Side-chain replacements in a minibinder against citrate lyase holo-[acyl-carrier protein] synthase

The target was citrate lyase holo-[acyl-carrier protein] synthase from Bacillota, represented by this sequence: MTATQLITLEQLLEAREFRASHQKELIEKYRLPLVSFTVNMPGESKKTPDSSIIFREGCNALVKKLKETDCGLEYYDSKNPDTGFEAFFVVKTDERSLKALMLKIENEHPLGRLFDLDVIGVDGRPISRETLGNSKRKCLLCEQAAHICARNRGHTVETLIEKIHSMVDSYIKIIS

The starting design was a minibinder of 64 residues: MSEELEKFLDLLLDGESIFFGFYLRKHPDVFEKAFDKASKEYSDYDKDFKNAFFKEALEVARAQ

Co-folded model of the target and the binder:
């Protein structure tokens, strides 16, 4: 009964444009840094049971981290387009501290490699992990930088999807 | 692809979802055209270039 929706390039690009517009609106309204959260899913099928779990857990991890560090959450919303879940968090802290917290989540959470926690500064520019001295994101399956592996076609989409499912399944078993 | 496009794509993938690269491989023509068009308006790979690039990519994808 469940139909797999395949996302076209046009749909992906439209979603990205709407996401960028929403980011601009939030930055202009609040004049605070913003976390833009999406799930790193390979291929053309973006909304799956796995991606739903990853999205929920990423949002939970982010809110928990903000509470632990006493950062004020000024605004939150989420969107559920066919191209995948998106969440936006406007946070009362400085941009570099926020980026450091997001990188900590990505590095420490069992599903953190699948979280894309993009920090946008008040000037509308993304804060890169390398600005904080961090190395580039590594591939899920090997020791190469993820963007190099993706460009060189080092792994099939199917293999990456299988790895992601295994990560989610293992995580669910741990927390049950 | 040109050396300039390759450099831009490396910067782009570092700042975007790491899985966007699979779309780049499936649609090299779209992104090459978008890069050429954005390069006519902008010379630095900054926010304005990136926004122009994605806008042009959407227009090219819609035309196909």
């Amino acid at each position: 009964m469940t139909a797999t929706q395949l996302i076209t390039l046009e749909q992906l690009l439209e979603a990205r444009e709407f996401r960028a517009s929403h980011q601009k609106e939030l930055i202009e309204k609040y004049r605070l840094p913003l976390v833009s959260f999406t799930v790193n899913m390979p291929g053309e099928s973006k909304k799956t049971p796995d991606s739903s779990i990853i999205f929920r857990e990423g949002c939970n991890a982010l809110v928990k981290k903000l509470k632990e560090t006493d950062c004020g959450l000024e605004y939150y919303d989420s969107k559920n387009p066919d191209t995948g879940f998106e969440a936006f968090f406007v946070v009362k802290t400085d941009e570099r501290s926020l980026k450091a917290l997001m990188l900590k989540i990505e590095n420490e959470h069992p599903l953190g490699r699948l979280f894309d926690l993009d920090v946008i500064g008040v000037d509308g520019r993304p804060i890169s992990r390398e600005t904080l001295g961090n190395s580039k994101r590594k591939c899920l399956l090997c020791e190469q930088a993820a963007h190099i592996c993706a460009r060189n076609r080092g792994h099939t989409v199917e293999t990456l999807i299988e790895k992601i499912h295994s990560m989610v399944d293992s995580y669910i078993k741990i927390i049950s | 692809m040109s050396e300039e496009l390759e450099k831009f794509l490396d910067l782009l993938l570092d700042g975007e979802s790491i899985f966007f690269g699979f779309y780049l491989r499936k649609h090299p023509d779209v992104f090459e055209k978008a890069f050429d068009k954005a390069s006519k308006e902008y010379s630095d790979y900054d926010k304005d270039f990136k926004n122009a690039f994605f806008k042009e990519a959407l227009e090219v994808a819609r035309a196909q």

The site had a hydrophobic patch, formed by the target's Leu9, Leu12 and Leu13 on one helix, with Glu10, Glu14, Arg16 and Arg19 nearby. It also took in the target's loop from Asn40 to Lys46 and several basic residues, including Arg125, Arg137, Arg151 and Arg153. The binder met the leucines mainly with its second and fourth helices, while its first helix faced the target's His147 and Arg151.

Every structure and every change in binding described here came from computer prediction, with nothing measured in the lab. Each step was compared with the working design, meaning the best one up to that point.

The first step was K47E, and with it in place the binder was predicted to outbind the starting design by a wide margin. Lys47, on the binder's fourth helix, had only grazed the target's Arg125, whereas Glu47 settled against both Arg125 and Pro126. Trading a positive charge for a negative one beside an arginine probably helped, although no salt bridge appeared at this position. The binder's Phe19 also gained a backbone hydrogen bond to the target's Lys46. This variant became the working design.

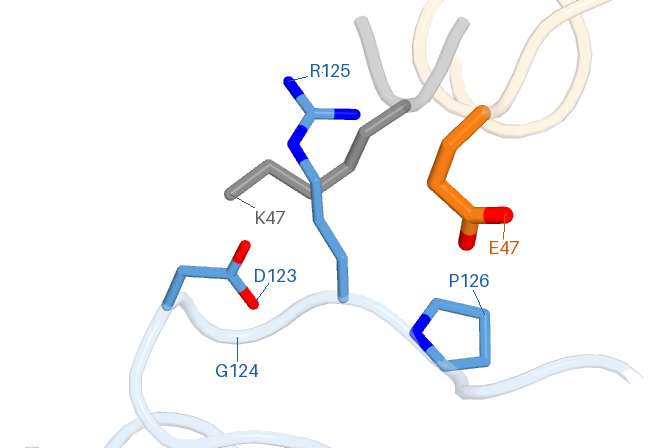
K47E beside the target's Asp123, Gly124, Arg125 and Pro126, with the old side chain gray, the new one orange and the target's residues blue. These views use one predicted model apiece and draw its polar contacts as dashes; only those that persist from model to model count as bonds in the text.

When F22R was applied, predicted binding fell sharply. Phe22, on the binder's second helix, had rested against the target's Gly43, Glu44 and Val157. With arginine there, the binder could not be placed reliably, leaving no new contacts to interpret. A flexible, charged side chain was presumably a poor substitute for the ring, even with a glutamate nearby. Phe22 stayed.

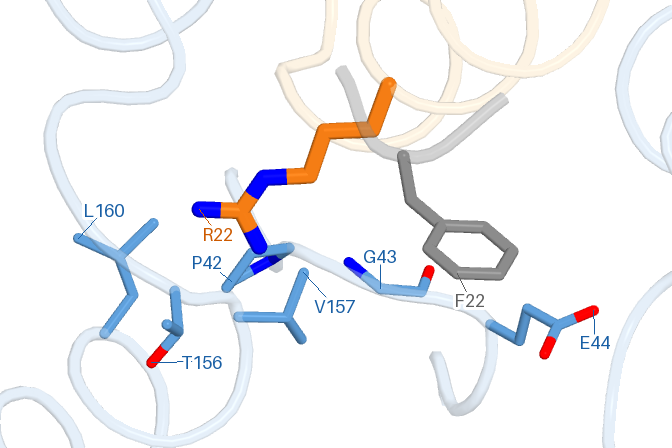
F22R laid onto the earlier design's pose, near the target's Gly43, Glu44, Val157 and Leu160.

The F54R variant showed greatly reduced binding in the prediction. Phe54, on the binder's fourth helix, had covered the target's Leu13 and Arg16, and again no dependable arrangement of the complex emerged. Arginine would have removed a hydrophobic partner for the leucine and brought like charges together, either of which could account for the loss. The replacement was dropped.

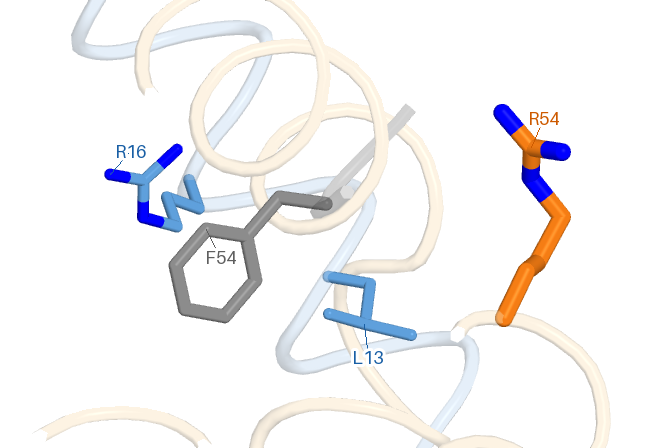
F54R laid onto the earlier design's pose, with the target's Leu13 and Arg16.

Following S17M, the modelled complex showed improved binding. Ser17, on the binder's second helix, had lain against the target's His147. Methionine kept that contact and reached the target's Arg151 too, suggesting that its longer, nonpolar side chain added useful packing. Elsewhere, the binder's Phe20 picked up the target's Leu9. Met17 entered the working design.

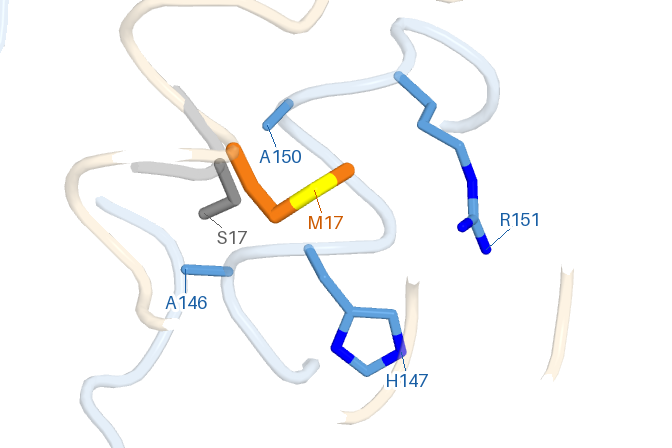
S17M with the target's Ala146, His147, Ala150 and Arg151.

Binding was next assessed for F19E, and this variant was predicted to bind more strongly than the working design. The binder's Phe19 had leaned on the target's Leu12 and made a backbone hydrogen bond to its Lys46. Glu19 preserved both interactions and added a salt bridge to the target's Arg19. Apparently the carbon portion of glutamate supplied enough packing while its charged end found a partner. Glu19 was carried forward.

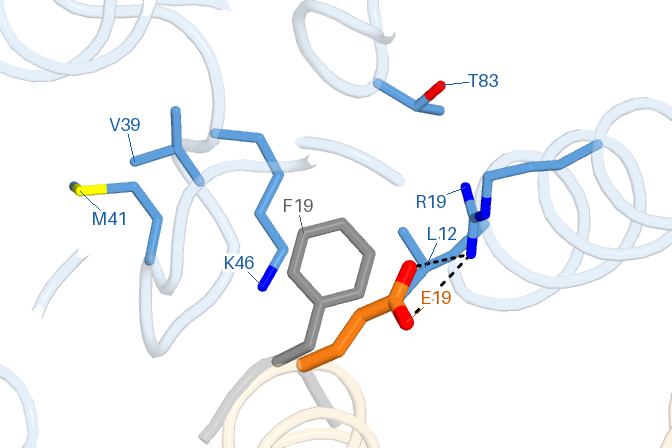
F19E among the target's Leu12, Arg19, Met41 and Lys46.

With L13D/M17S/R25Q in place, the binder was predicted to outbind the working design. Its Arg25 had sat close to the like charge of the target's Arg153; Gln25 still lay against that arginine and hydrogen-bonded to the backbone of the target's Arg151. The binder's Asp13 brushed the target's Lys136 and His147, where leucine had made no lasting contact, and the neighbouring Asp14 gained a salt bridge to the target's Arg137. Restoring Ser17 gave up methionine's contact with Arg151. A better charge match to this basic surface was a plausible explanation, but no single replacement could be credited. All three were kept.

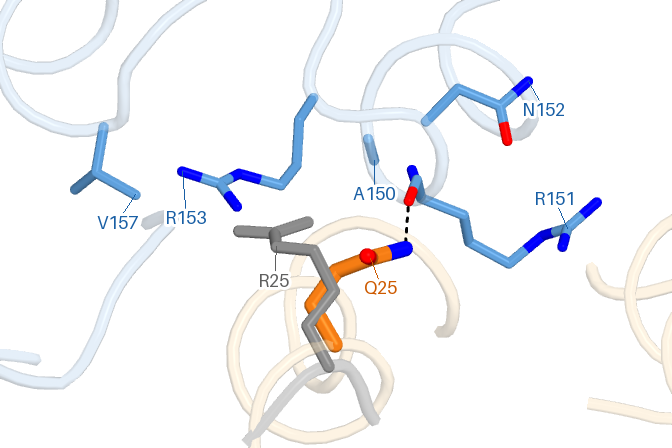
R25Q with the target's Ala150, Arg151, Asn152 and Arg153.

When F22Y was applied, predicted binding stayed about level. The binder's Phe22 had been touching the target's Glu44, and tyrosine added a hydrogen bond to that residue and a contact with Gly43. The position seemed to accept either ring, with the hydroxyl perhaps only trading water for a protein partner. The working design kept Phe22.

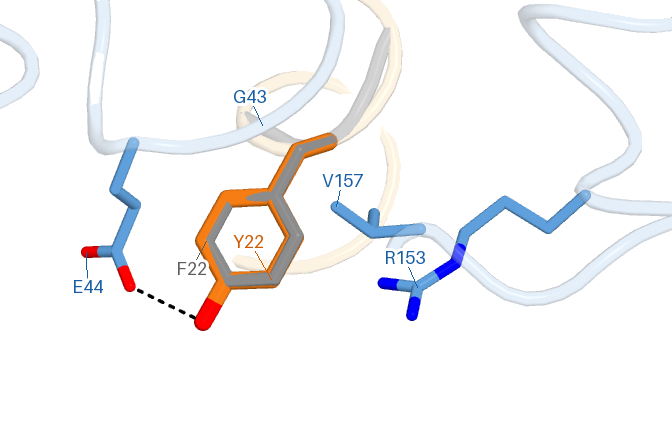
F22Y near the target's Gly43, Glu44, Arg153 and Val157.

The F20W/K55H/A57V variant showed much weaker computed binding. The binder's Phe20 had fitted against the target's Leu9, Leu12, Leu13 and Arg16, and tryptophan retained only the leucines. His55 hydrogen-bonded to the target's Glu17, which lysine had simply touched, and Val57 reached the target's Leu9 as well as Leu13. Farther away, the binder's Asp10 and Asp14 lost packing along the target's Ala146 to Ile148. Extra bulk over the leucines may have shifted the binder, though the replacements were not separated. None was kept.

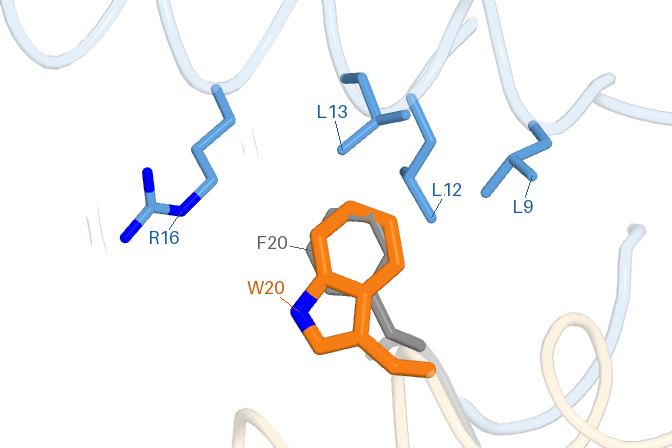
F20W against the target's Leu9, Leu12, Leu13 and Arg16.

Following L12Y, the complex showed impaired binding in the prediction. Leu12, in a binder loop, had only skimmed the target's Lys136 and His147, and tyrosine skimmed His147 alone. Nearby, the binder's Asp13 gained contacts, but its Asp14 lost the salt bridge to the target's Arg137 and its Asp10 came away from the target's Ile148. The cost may therefore have been indirect, through a rearranged loop. Leucine remained.

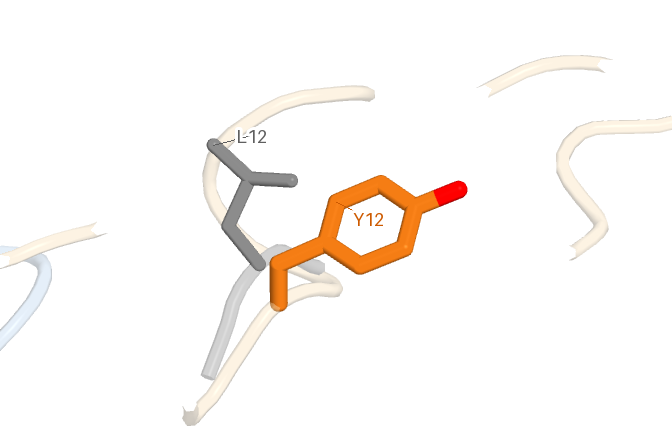
L12Y on the binder, with no target residue close enough to be drawn.

Assessed on its own, K55R was predicted to bind about as strongly as the working design. The binder's Lys55 had rested on the target's Glu17, while arginine made only glancing contact with it. The charge was conserved, and close packing here seemed to matter little. The replacement was not adopted.

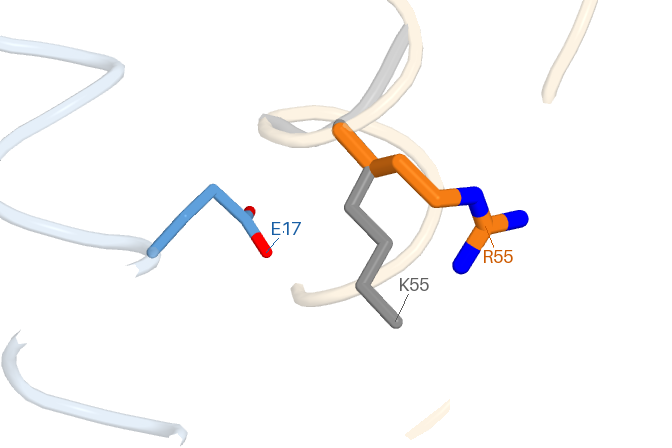
K55R beside the target's Glu17.

With F22M/E47F/L58R in place, the binder was predicted to underperform the working design. Met22 still met the target's Glu44, and Phe47 still met its Arg125 and Pro126. Arg58 kept leucine's contacts with the target's Leu13 and Glu14, reached Glu17 and formed a salt bridge with Glu14. However, the binder's first helix lost interactions: the Glu6 salt bridge to the target's Arg151, and Asp10's backbone hydrogen bond to His147 and packing against Ile148. Removing the acid at position 47 may have contributed, but its share could not be isolated. The set was discarded.

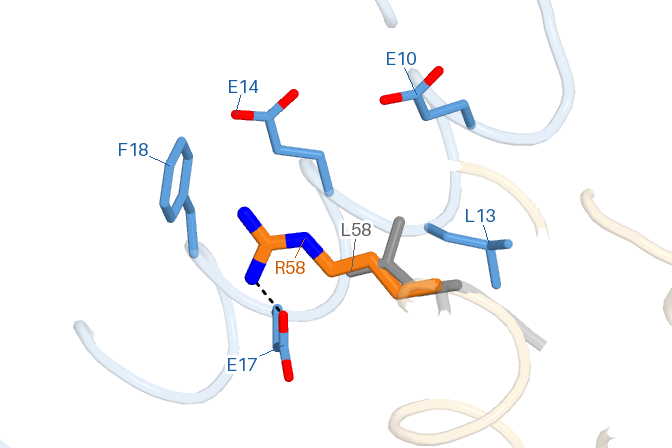
L58R with the target's Glu10, Leu13, Glu14, Glu17 and Phe18.

When L9D/I18V/Q25D was applied, computed binding went down. The binder's Asp9 touched the target's Arg151 as leucine had, and Val18 kept isoleucine's contacts with the target's Asn40, Met41 and Pro42. Asp25 exchanged the hydrogen bond to the target's backbone for a salt bridge with Arg153. The same first-helix interactions disappeared as in the previous step. Adding acids near arginines was evidently no guarantee of a gain, at least when all three side chains also became smaller. The working design stood.

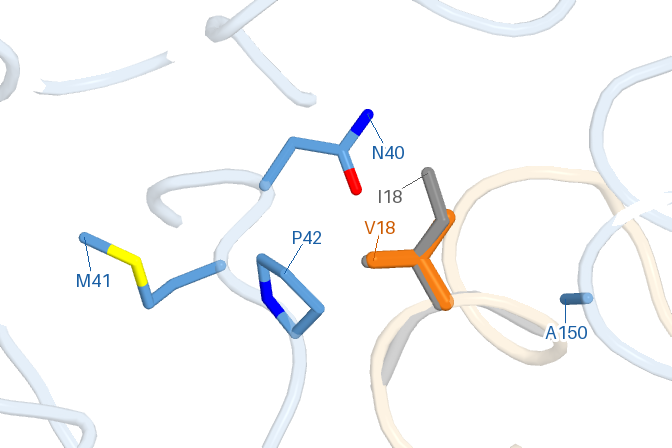
I18V beside the target's Asn40, Met41, Pro42 and Ala150.

The E47R variant showed reduced binding in the model. Like glutamate, the binder's Arg47 lay against the target's Arg125 and Pro126, but it placed a positive charge next to another, and the first-helix interactions were lost again. Together with the earlier move from lysine to glutamate, this argued that the sign of the charge mattered here. Glu47 was retained.

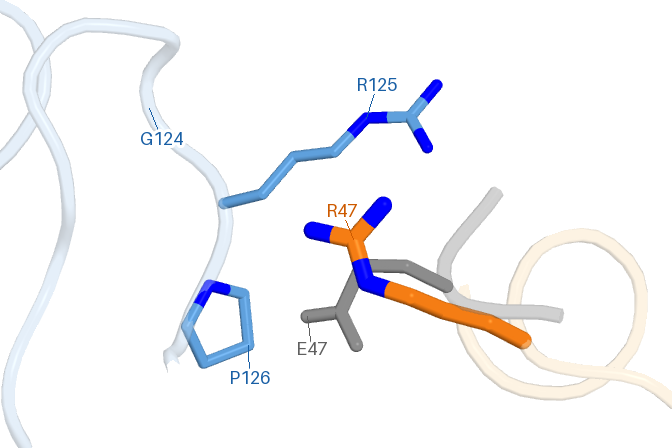
E47R with the target's Gly124, Arg125 and Pro126.

Following Q25E, predicted binding was essentially unchanged. The binder's Glu25 stayed against the target's Arg153 but formed no salt bridge, and it lacked glutamine's hydrogen bond to the backbone of Arg151. General attraction to the basic surface may have offset the missing bond. Gln25 stayed in the working design.

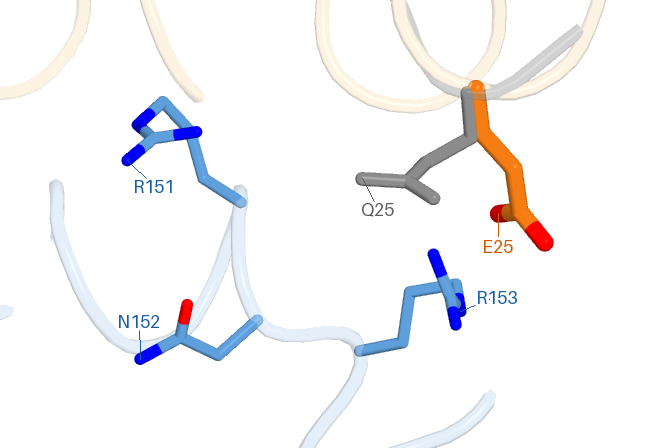
Q25E next to the target's Arg151, Asn152 and Arg153.

Binding was then assessed for L12Y/D13L/V30I, which was predicted to bind less strongly than the working design. Tyr12 lost the faint target contacts of the leucine it replaced. The binder's Leu13, like aspartate, merely brushed the target's Lys136 and His147, and Ile30 kept valine's contact with the target's Leu9. Despite some gains elsewhere, the binder's Asp10 and Asp14 lost packing along the target's Ala146 to Ile148. L12Y had been unfavorable alone and was a reasonable suspect, without clearing the other two. All were set aside.

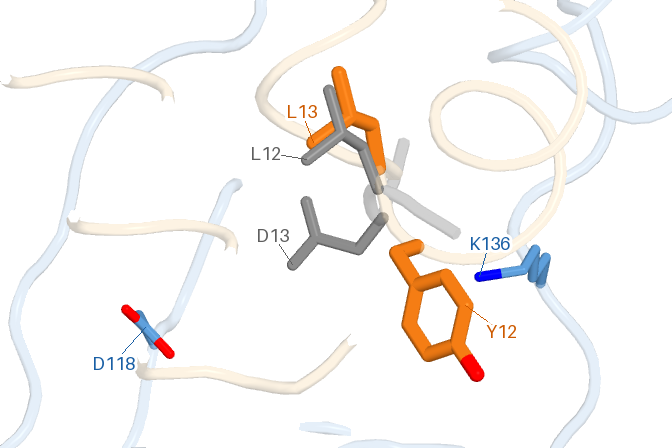
D13L and L12Y with the target's Asp118 and Lys136.

With L12F in place, the binder appeared to match the working design in predicted binding. Phenylalanine made the same light contact with the target's Lys136 and His147 as leucine, and the binder's Asp14 kept its salt bridge to the target's Arg137. A ring was thus tolerated, which pointed to tyrosine's hydroxyl as the earlier difficulty, though the contacts did not show why. The binder kept Leu12.

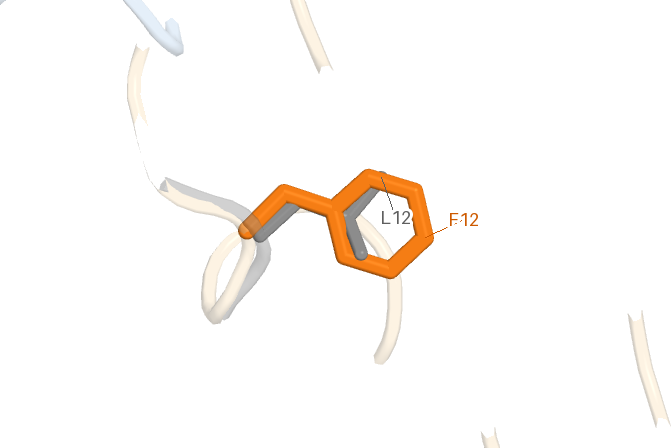
L12F on the binder, with no target residue near enough to appear.

When A61L was applied, computed binding stayed roughly flat. Ala61, on the binder's fourth helix, had touched the target's Glu10, and leucine extended to the target's Leu9 as well. Meanwhile, the binder's Val30 and Arg62 lost their packing against Leu9 and Glu10, respectively. The larger side chain seemed only to redistribute contact, and it was not carried forward.

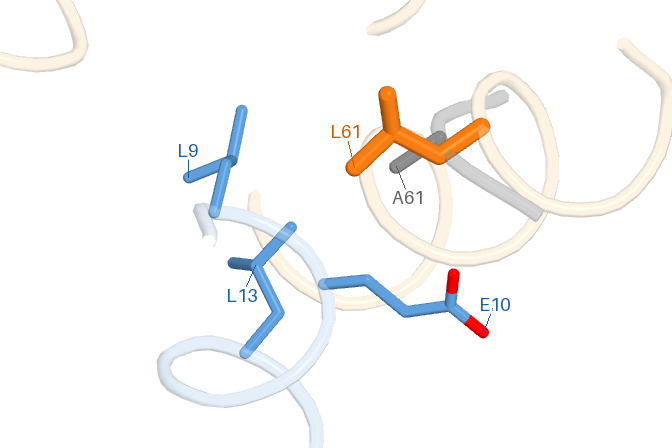
A61L with the target's Leu9, Glu10 and Leu13.

The F20L/Y23F/K55R variant showed lower predicted binding. Where the binder's Phe20 had spanned the leucine patch, Leu20 scarcely reached the target's Leu12. Phe23 preserved tyrosine's packing but, lacking the hydroxyl, lost the hydrogen bond to the backbone of the target's Ile7. Arg55 no longer held contact with the target's Glu17. Since K55R alone had been neutral, the cost more likely lay at position 20, position 23 or both. None was adopted.

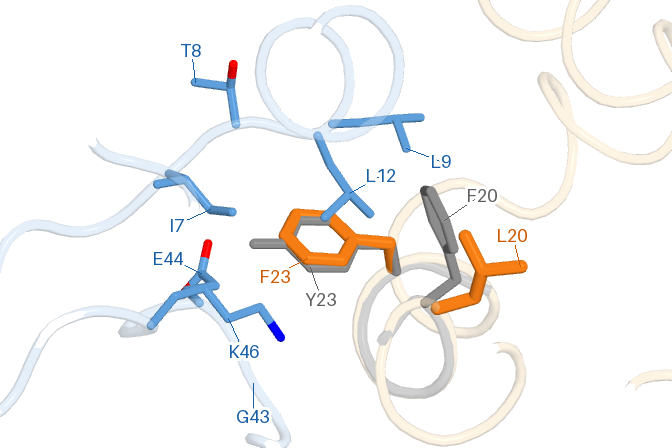
Y23F and F20L among the target's Ile7, Thr8, Leu9, Leu12 and Glu44.

Following L58W, the modelled complex showed impaired binding. The binder's Trp58 kept leucine's contacts with the target's Leu13 and Glu14 and added Glu17. Across the interface, however, the binder's Glu6 lost its salt bridge to the target's Arg151, and Asp10 lost its hydrogen bond to His147 and contact with Ile148. The bulky ring may have altered how the whole binder sat. Leu58 remained.

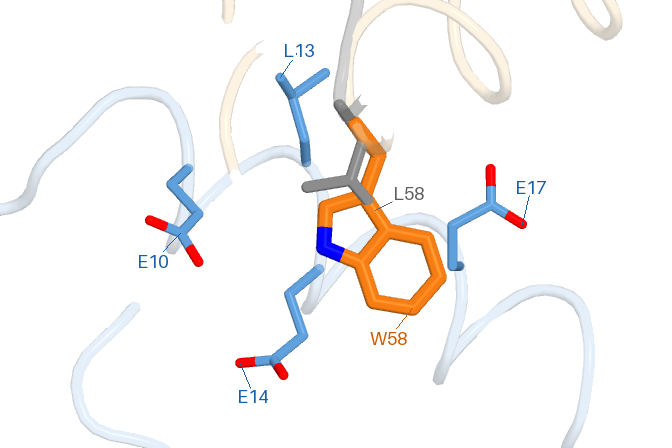
L58W against the target's Glu10, Leu13, Glu14 and Glu17.

The best design overall was the one reached at the sixth step. It differed from the start by L13D/F19E/R25Q/K47E, with position 17 back at serine. Its interface was modelled with confidence, and its predicted binding was far better than that of the starting design.

Its sequence was: MSEELEKFLDLLDDGESIEFGFYLQKHPDVFEKAFDKASKEYSDYDEDFKNAFFKEALEVARAQ

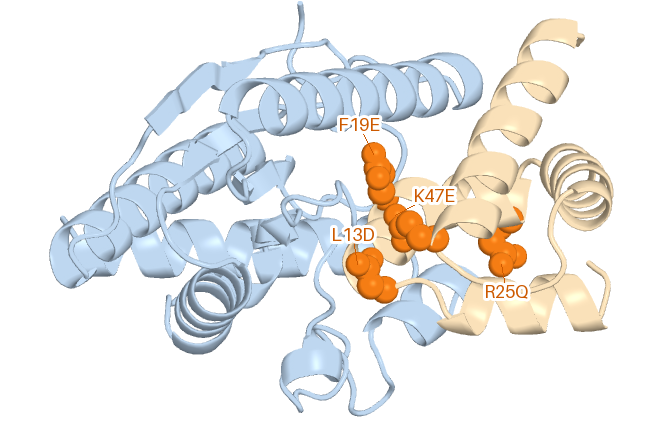
The whole final complex, with the target pale blue, the binder pale orange and the side chains that differ from the start as orange spheres.

Taken together, the predictions favored a binder that covered the target's leucine patch with closely fitted hydrophobic side chains: phenylalanine at positions 20 and 54, leucine at 58, and Tyr23 with its hydrogen bond to the target's backbone. Position 22 did equally well with phenylalanine or tyrosine against the target's Glu44 loop.

Around that core, the predictions favored acidic or neutral partners for the target's arginines. The clearest cases were the binder's Glu47 beside Arg125 and its Glu19 paired with Arg19, while glutamine or glutamate served at position 25 beside Arg153. The binder's Glu6, Asp10 and Asp14 engaged the target's Arg137, His147 and Arg151 region, and many of the lower-ranked variants lost some of their contacts.

The predictions counted against a positive charge at binder position 47, arginine at 22 or 54, tyrosine at 12 and tryptophan at 58. They also gave little reward for an extra local contact when it came with losses elsewhere, favoring designs that held the leucine patch and the basic surface at the same time.